# Mutations in a minibinder against GTP cyclohydrolase 1

The target is bacterial GTP cyclohydrolase 1.

Target sequence: MDQDKIKEGVRLILEGIGEDVNREGLLETPDRIARMYGEIAGGMSQSAEEPLSKRFHVDNNEMVLEKDIVFYSMCEHHMLPFYGKAHVAYIPDGSVVGLSKIARTVEIFAKRLQIQEQLTAQIADAFVEYLKPQGVMVMIEAEHLCMTMRGVKKPGAQTVTYVTRGVFDENEQLQNKFFRLVK

Starting binder sequence: GPDVPSDHFAIRLTDIDPAEDEAILIQVARRALAAMAREAAAGLRKPGERRTRYFLVTPDGIREVTAEELH

Backbone model:
């Protein structure tokens, strides 16, 4: 990540909106923003292979569910936040990961410039690729600041996305079980 | 199977009591499964094709919409 490019970009934005980039309150703002992007976009350099490779054998392939995983992400359209909760379920095929690895996988993809639909699919696809379960279902509930502070300005609106893979795809009863457990 | 559509779903909930969320999601999923099955039977889906389906949910009901209509 090129910190000097980010700092200069921030200075140009500040000038462009009509600010005095040299006023005391803004002197450190380019540096703060550059460090901030190292944190909020830190998932760009990370792979879900690491958390999802730490597998344990199980004899019982009962559904694994982790709900209410808090996340924060940035919408790629306007670079404004969206945030909320992710819910992840999978049907094992002899292997599971720890609950902290599920949340870590969500974080890796959330800490990128994102579209909520893409974030949802990337998490599901990571489970398919690295854990190889019988199926996975991922649901994300989020509020988008691009909708609440600009554009249509609809405070409190929720956007829900979900995707399925494998045995969840045509199994209405299994999908309904997921919704019942998370809501 | 391999010919079953595996769409992604985006649902906007507006003015909806959170207590209704479970029932609404179940109904959306049921409608979506039926629609995908009809599209596949009619030859309107390529194998492995994934679309994003958009739903607007208000007190007036559930409506499948375009991405543009949600924007």
């Amino acid at each position: 990540m090129d910190q000097d490019k980010i700092k200069e970009g921030v200075r140009l934005i500040l000038e462009g909106i009509g600010e005095d980039v040299n006023r005391e309150g803004l002197l450190e703002t380019p540096d703060r923003i550059a460090r901030m992007y190292g944190e909020i976009a830190g998932g760009m350099s990370q792979s879900a292979e690491e958390p999802l490779s730490k597998r344990f054998h199980v004899d019982n392939n009962e559904m694994v569910l982790e709900k209410d995983i808090v996340f924060y992400s940035m919408c790629e359209h306007h670079m404004l936040p969206f945030y909320g909760k992710a819910h992840v379920a999978y049907i094992p095929d002899g292997s599971v990961v720890g609950l902290s690895k599920i949340a870590r996988t969500v974080e890796i993809f959330a800490k990128r410039l994102q579209i909520q639909e893409q974030l949802t699919a990337q998490i599901a696809d990571a489970f398919v690729e690295y854990l190889k379960p019988q199926g996975v279902m991922v649901m994300i509930e989020a509020e988008h600041l691009c909708m609440t502070m600009r554009g249509v300005k609809k405070p409190g609106a929720q956007t829900v996305t979900y995707v399925t893979r494998g045995v969840f795809d045509e199994n209405e009863q299994l999908q309904n079980k997921f919704f019942r457990l998370v809501k | 199977g391999p010919d079953v559509p595996s769409d992604h779903f985006a649902i906007r909930l507006t003015d909806i009591d959170p207590a209704e969320d479970e029932a609404i999601l179940i109904q959306v999923a049921r409608r979506a499964l039926a629609a995908m099955a009809r599209e596949a039977a009619a030859g309107l889906r390529k194998p492995g094709e994934r679309r994003t389906r958009y739903f607007l949910v208000t007190p007036d009901g559930i409506r499948e919409v375009t991405a543009e209509e949600l924007h």

All structures and outcomes here come from computational prediction, not from measurement.

## Step 1: I11T

I11T, in the binder's first strand, sharply lowers predicted affinity. Ile11 pairs its backbone with target Val160 and rests against Val160 and Tyr162. Threonine is smaller and more polar, so it probably suits this surface poorly, but the mutant cannot be placed reliably enough to tell. The starting design remains the reference, the best variant so far.

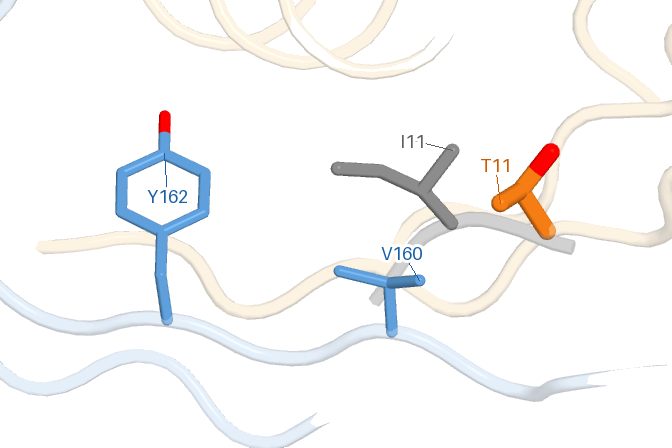
I11T beside target Val160 and Tyr162, with the old side chain gray, the new one orange and target residues blue. The close-ups each come from a single predicted structure, whose polar contacts are dashed; a bond that most other predictions lack is treated as absent in the text.

## Step 2: L33R

With L33R, in the binder's first helix, computed binding goes up greatly, and the mutant becomes the reference. Leu33 lies against two target acids, Glu170 and Glu172. Arginine forms a salt bridge with Glu172 and a hydrogen bond to target Gln175, while several binder loop contacts rearrange. This acidic patch plausibly prefers a polar neighbour to a hydrocarbon.

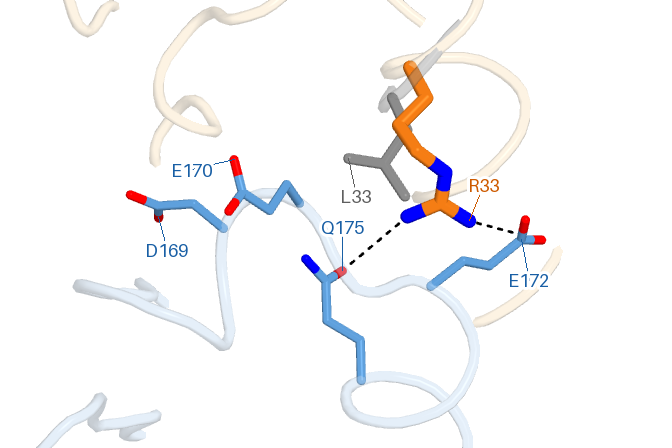
L33R among target Asp169, Glu170, Glu172 and Gln175.

## Step 3: P5A

P5A, in the binder's N-terminal loop, is predicted to be harmless but brings no gain and is not kept. Both proline and alanine only graze target Asp169, and the ring's rigidity seems dispensable.

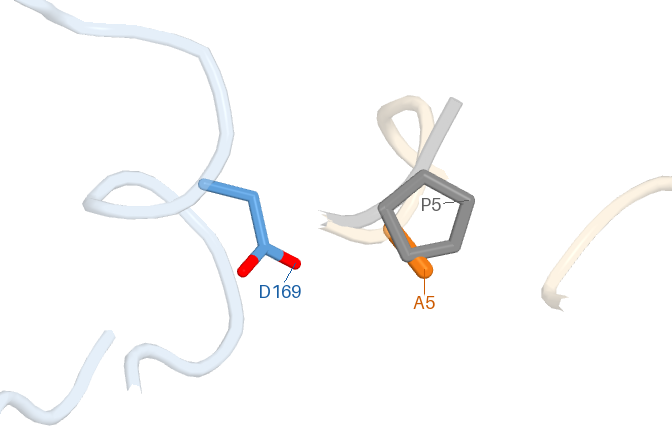
P5A near target Asp169.

## Step 4: H8Y

The first-strand mutant H8Y is expected to be a much weaker binder and is dropped. His8 sits against target Val163 and hydrogen-bonds to Arg165. Tyrosine retains both interactions and adds packing against target Ala121 and Arg165, so the contacts do not explain the loss.

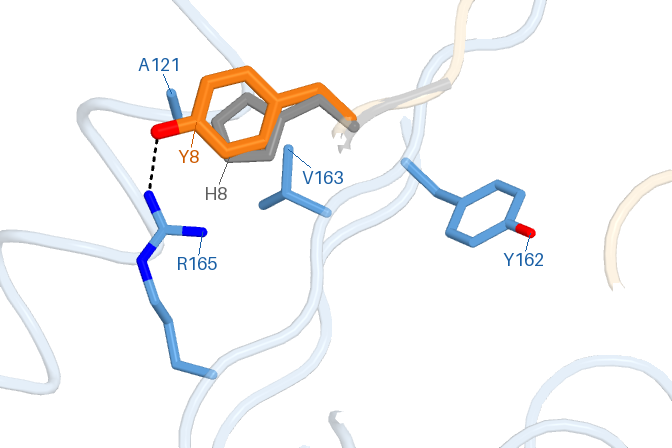
H8Y with target Ala121, Tyr162, Val163 and Arg165.

## Step 5: D3H and L70F

Predicted affinity is higher with D3H and L70F, in loops at opposite ends of the binder chain, and both enter the reference. Asp3 holds a negative charge near target Glu170, whereas histidine meets target Gly166 and hydrogen-bonds to Asp169. Leu70 has no lasting contact, whereas phenylalanine reaches target Thr159. Relief of repulsion, the new contacts or both could be responsible, and neither mutation is tested alone.

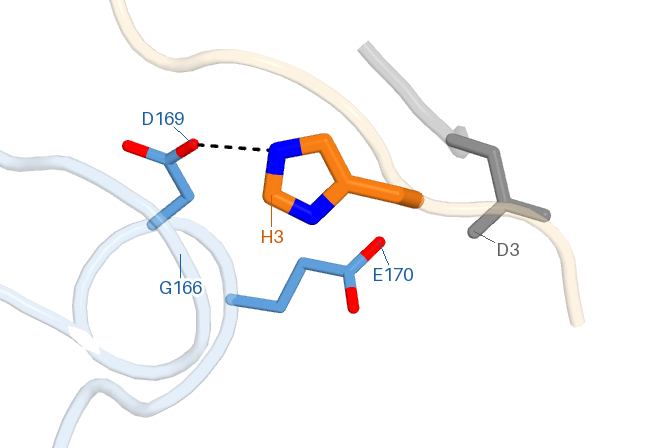
D3H near target Gly166, Asp169 and Glu170, with the old binder laid onto the new pose.

## Step 6: R33K

R33K leaves computed binding about level, and the reference keeps arginine. Lysine gives up the salt bridge to target Glu172 and only brushes that residue and Glu170. The bridge therefore seems unnecessary for the gain at this helix position.

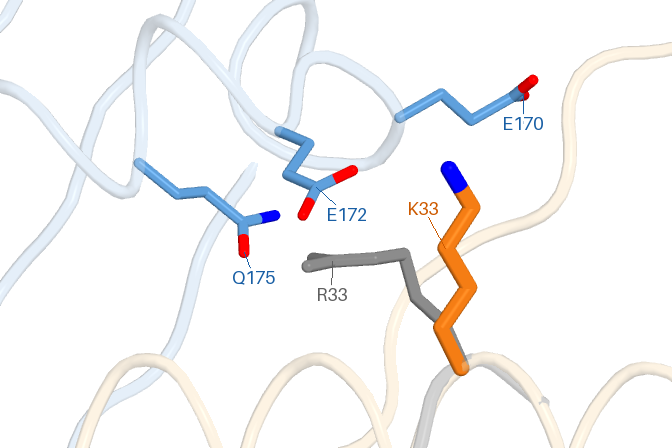
R33K beside target Glu170, Glu172 and Gln175.

## Step 7: L25E

L25E, in the first helix, is predicted to be very harmful and is discarded. Leu25 nestles against target Met139, Phe179 and Lys183. Glutamate still meets Phe179 and forms a salt bridge with Lys183, but it loses Met139, and binder Ile11 parts from target Tyr162. An ion pair apparently cannot repay the cost of putting a charge in this largely hydrophobic site.

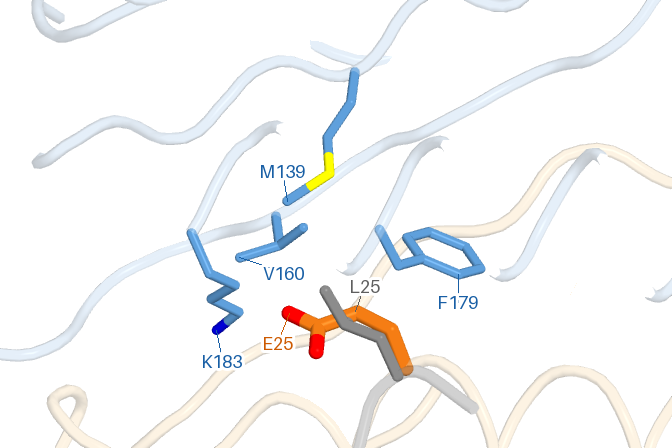
L25E among target Met139, Val160, Phe179 and Lys183.

## Step 8: V4R

Predicted affinity hardly moves with the loop mutation V4R, so valine stays. Arginine loses valine's packing against target Glu170 but preserves the hydrogen bond to it. That bond uses the binder's backbone, which may explain the tolerance.

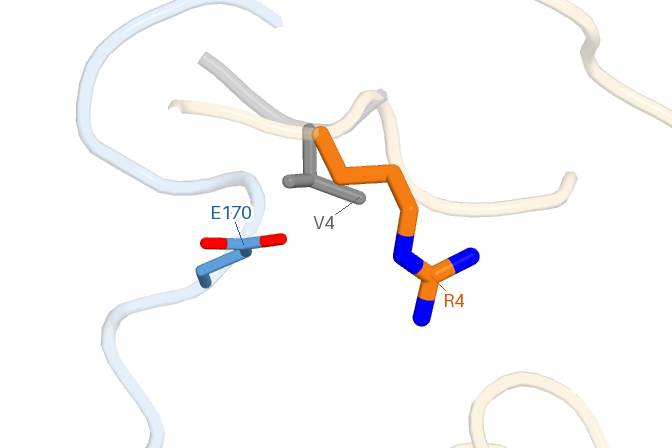
V4R next to target Glu170.

## Step 9: R12M and L13A

Computed binding goes down steeply when R12M and L13A are combined in the first strand, and neither is kept. Methionine maintains Arg12's contact with target Met147 but lacks its hydrogen bond to Thr159. Alanine preserves Leu13's backbone pairing with target Gln158, while binder Ala10 loses touch with target Glu117. The missing hydrogen bond and the loss of leucine's bulk are both possible causes.

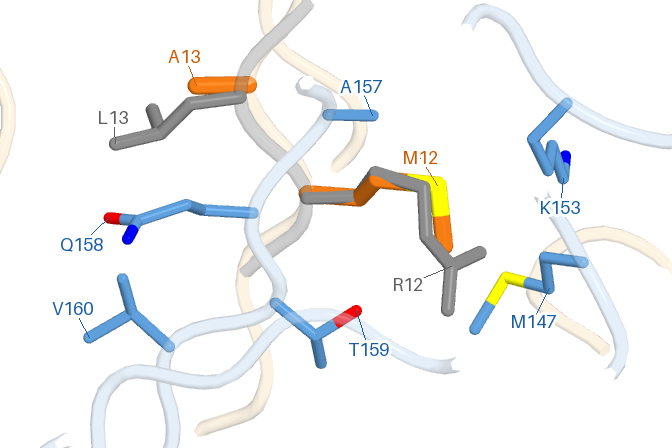
R12M and L13A with target Met147, Gln158, Thr159 and nearby residues.

## Step 10: E22Q

E22Q, in the first helix, is predicted to be neutral and is not adopted. Glutamine lies against target Phe179 and Arg180 just as glutamate does, suggesting that the negative charge adds little despite the neighbouring arginine.

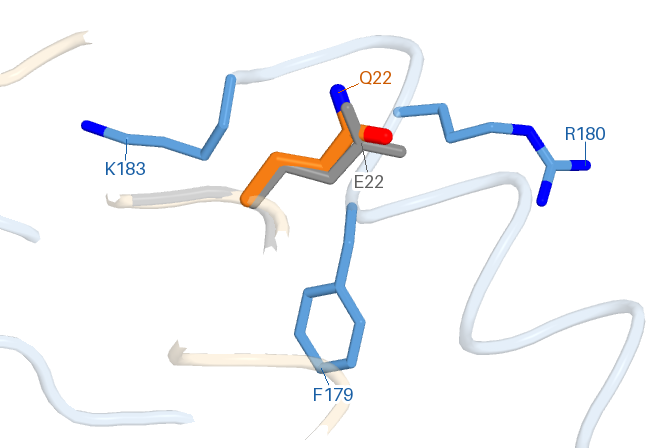
E22Q beside target Phe179, Arg180 and Lys183.

## Step 11: Y54Q

Y54Q, in the second strand, is expected to give a weaker binder, so tyrosine remains. Its ring leans on target Glu117, while glutamine finds no stable partner. Binder His3 also loses its hold on target Asp169, so the cost may not be wholly local.

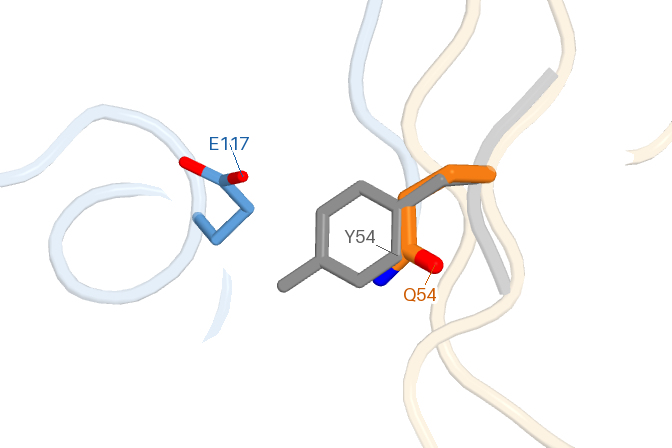
Y54Q near target Glu117.

## Step 12: F9W and L25V

Predicted affinity is far lower with F9W in the first strand and L25V in the first helix, and the reference stands. Tryptophan keeps Phe9's backbone pairing and packing with target Tyr162 and also reaches Phe179. Valine retains only Phe179 of Leu25's three target partners, losing Met139 and Lys183. Crowding by the larger ring or a gap left by valine could each contribute.

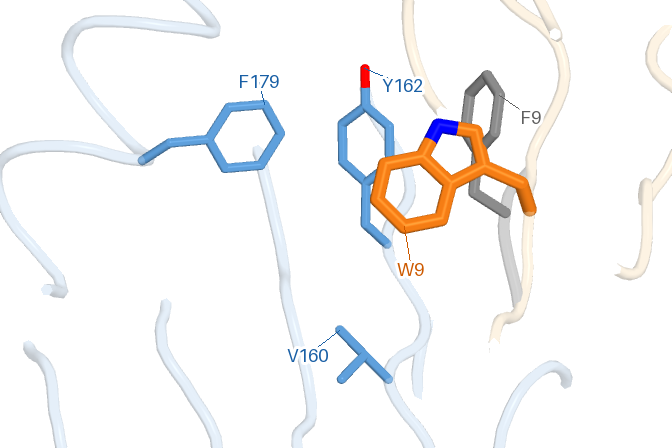
F9W with target Val160, Tyr162 and Phe179.

## Step 13: F9V

F9V is predicted to be helpful and joins the reference. Like phenylalanine, valine pairs with target Tyr162 through the backbone and rests against it. Binder Ala29 gains contact with target Phe179, though other packing is lost, so the contacts offer no clear explanation. Valine's preference for strands, or a better fit of its smaller side chain, may account for the gain.

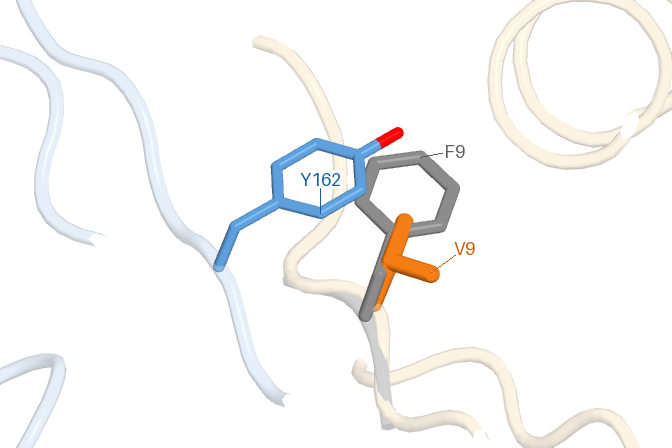
F9V against target Tyr162.

## Step 14: D21H

Computed binding is essentially unchanged by D21H, in the first helix, and aspartate stays. Asp21 forms a salt bridge with target Lys183 but also sits near the like-charged Glu141. Histidine only skims target Glu141 and Gln158. Losing an attraction and a repulsion together may roughly cancel.

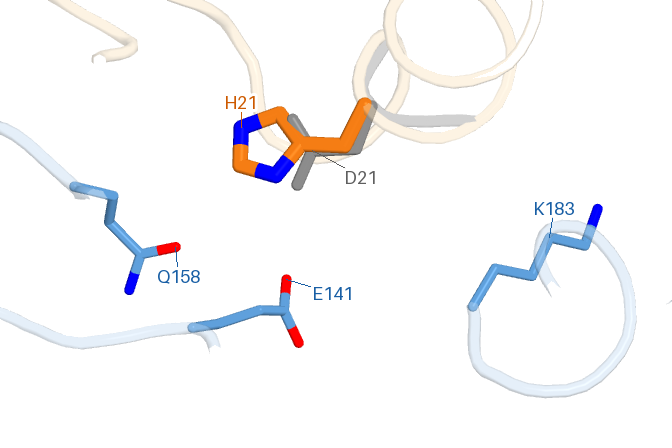
D21H near target Glu141, Gln158 and Lys183.

## Step 15: R33H

The R33H mutant is expected to bind about as well as the reference and does not replace it. Histidine loses arginine's bonds to target Glu172 and Gln175 and makes only faint contact with Glu170. Since lysine is tolerated too, the benefit of L33R may come mainly from removing leucine from an acidic surface.

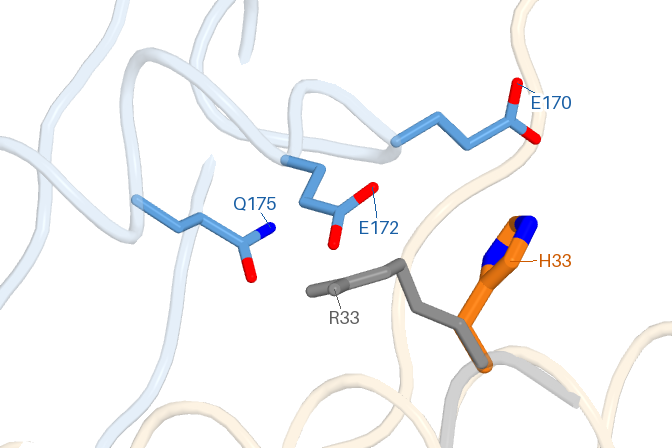
R33H beside target Glu170, Glu172 and Gln175.

## Step 16: P5N and I26Q

Together, P5N and I26Q leave predicted affinity much the same, and neither is carried forward. In the loop, asparagine stays at the fringe of target Asp169, as proline does, and also grazes Glu170. In the helix, glutamine takes over Ile26's contact with target Asn176, so a hydrophobic side chain appears optional there.

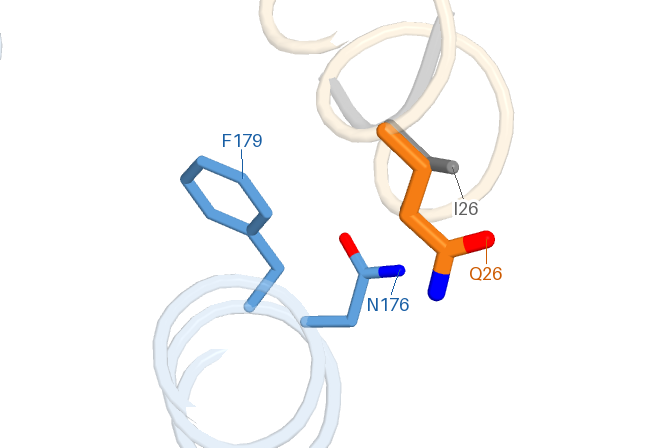
I26Q with target Asn176 and Phe179.

## Step 17: I26T

I26T is predicted to make little difference, and the reference keeps isoleucine. The shorter threonine gives up close packing with target Asn176 and scarcely reaches it or Phe179, which suggests that this helix position contributes little.

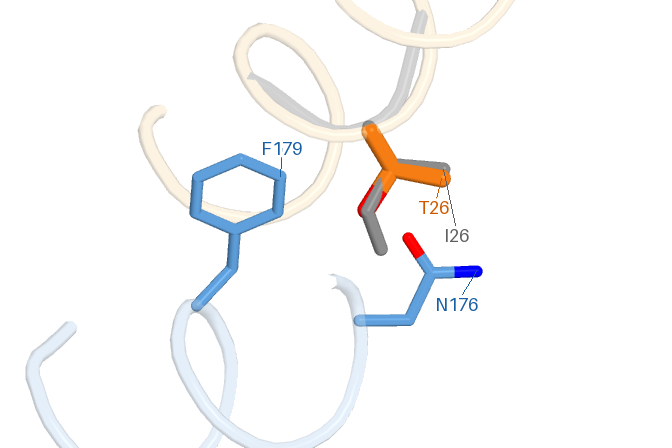
I26T near target Asn176 and Phe179.

## The best design and what the target favors

The best design is the reference from step 13. It carries D3H, F9V, L33R and L70F, has a confidently modelled interface, and is expected to be a much stronger binder than the start.

Final binder sequence: GPHVPSDHVAIRLTDIDPAEDEAILIQVARRARAAMAREAAAGLRKPGERRTRYFLVTPDGIREVTAEEFH

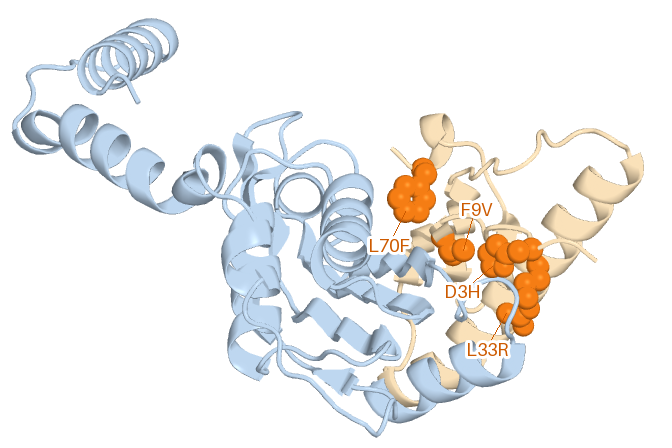
The whole final complex, with the target pale blue, the binder pale orange and side chains that differ from the start as orange spheres.

The predictions favor a binder whose first strand pairs, through the backbone at positions 9, 11 and 13, with target Tyr162, Val160 and Gln158. Along that strand they prefer histidine to tyrosine at 8, compact valine to phenylalanine at 9, and hydrophobic isoleucine to threonine at 11, with Arg12 and Leu13 retained as a pair. On the helix, they favor leucine at 25 against target Met139 and Phe179, and a polar or basic residue at 33 facing target Glu170 and Glu172. Binder Tyr54 adds support, as does the combination of His3 and Phe70.

Binder positions 4, 5, 21, 22 and 26 tolerate the replacements tried. The predictions argue against a negative charge at 25, leucine at 33 beside the target's acids, and enlarging a strand residue merely to add contacts.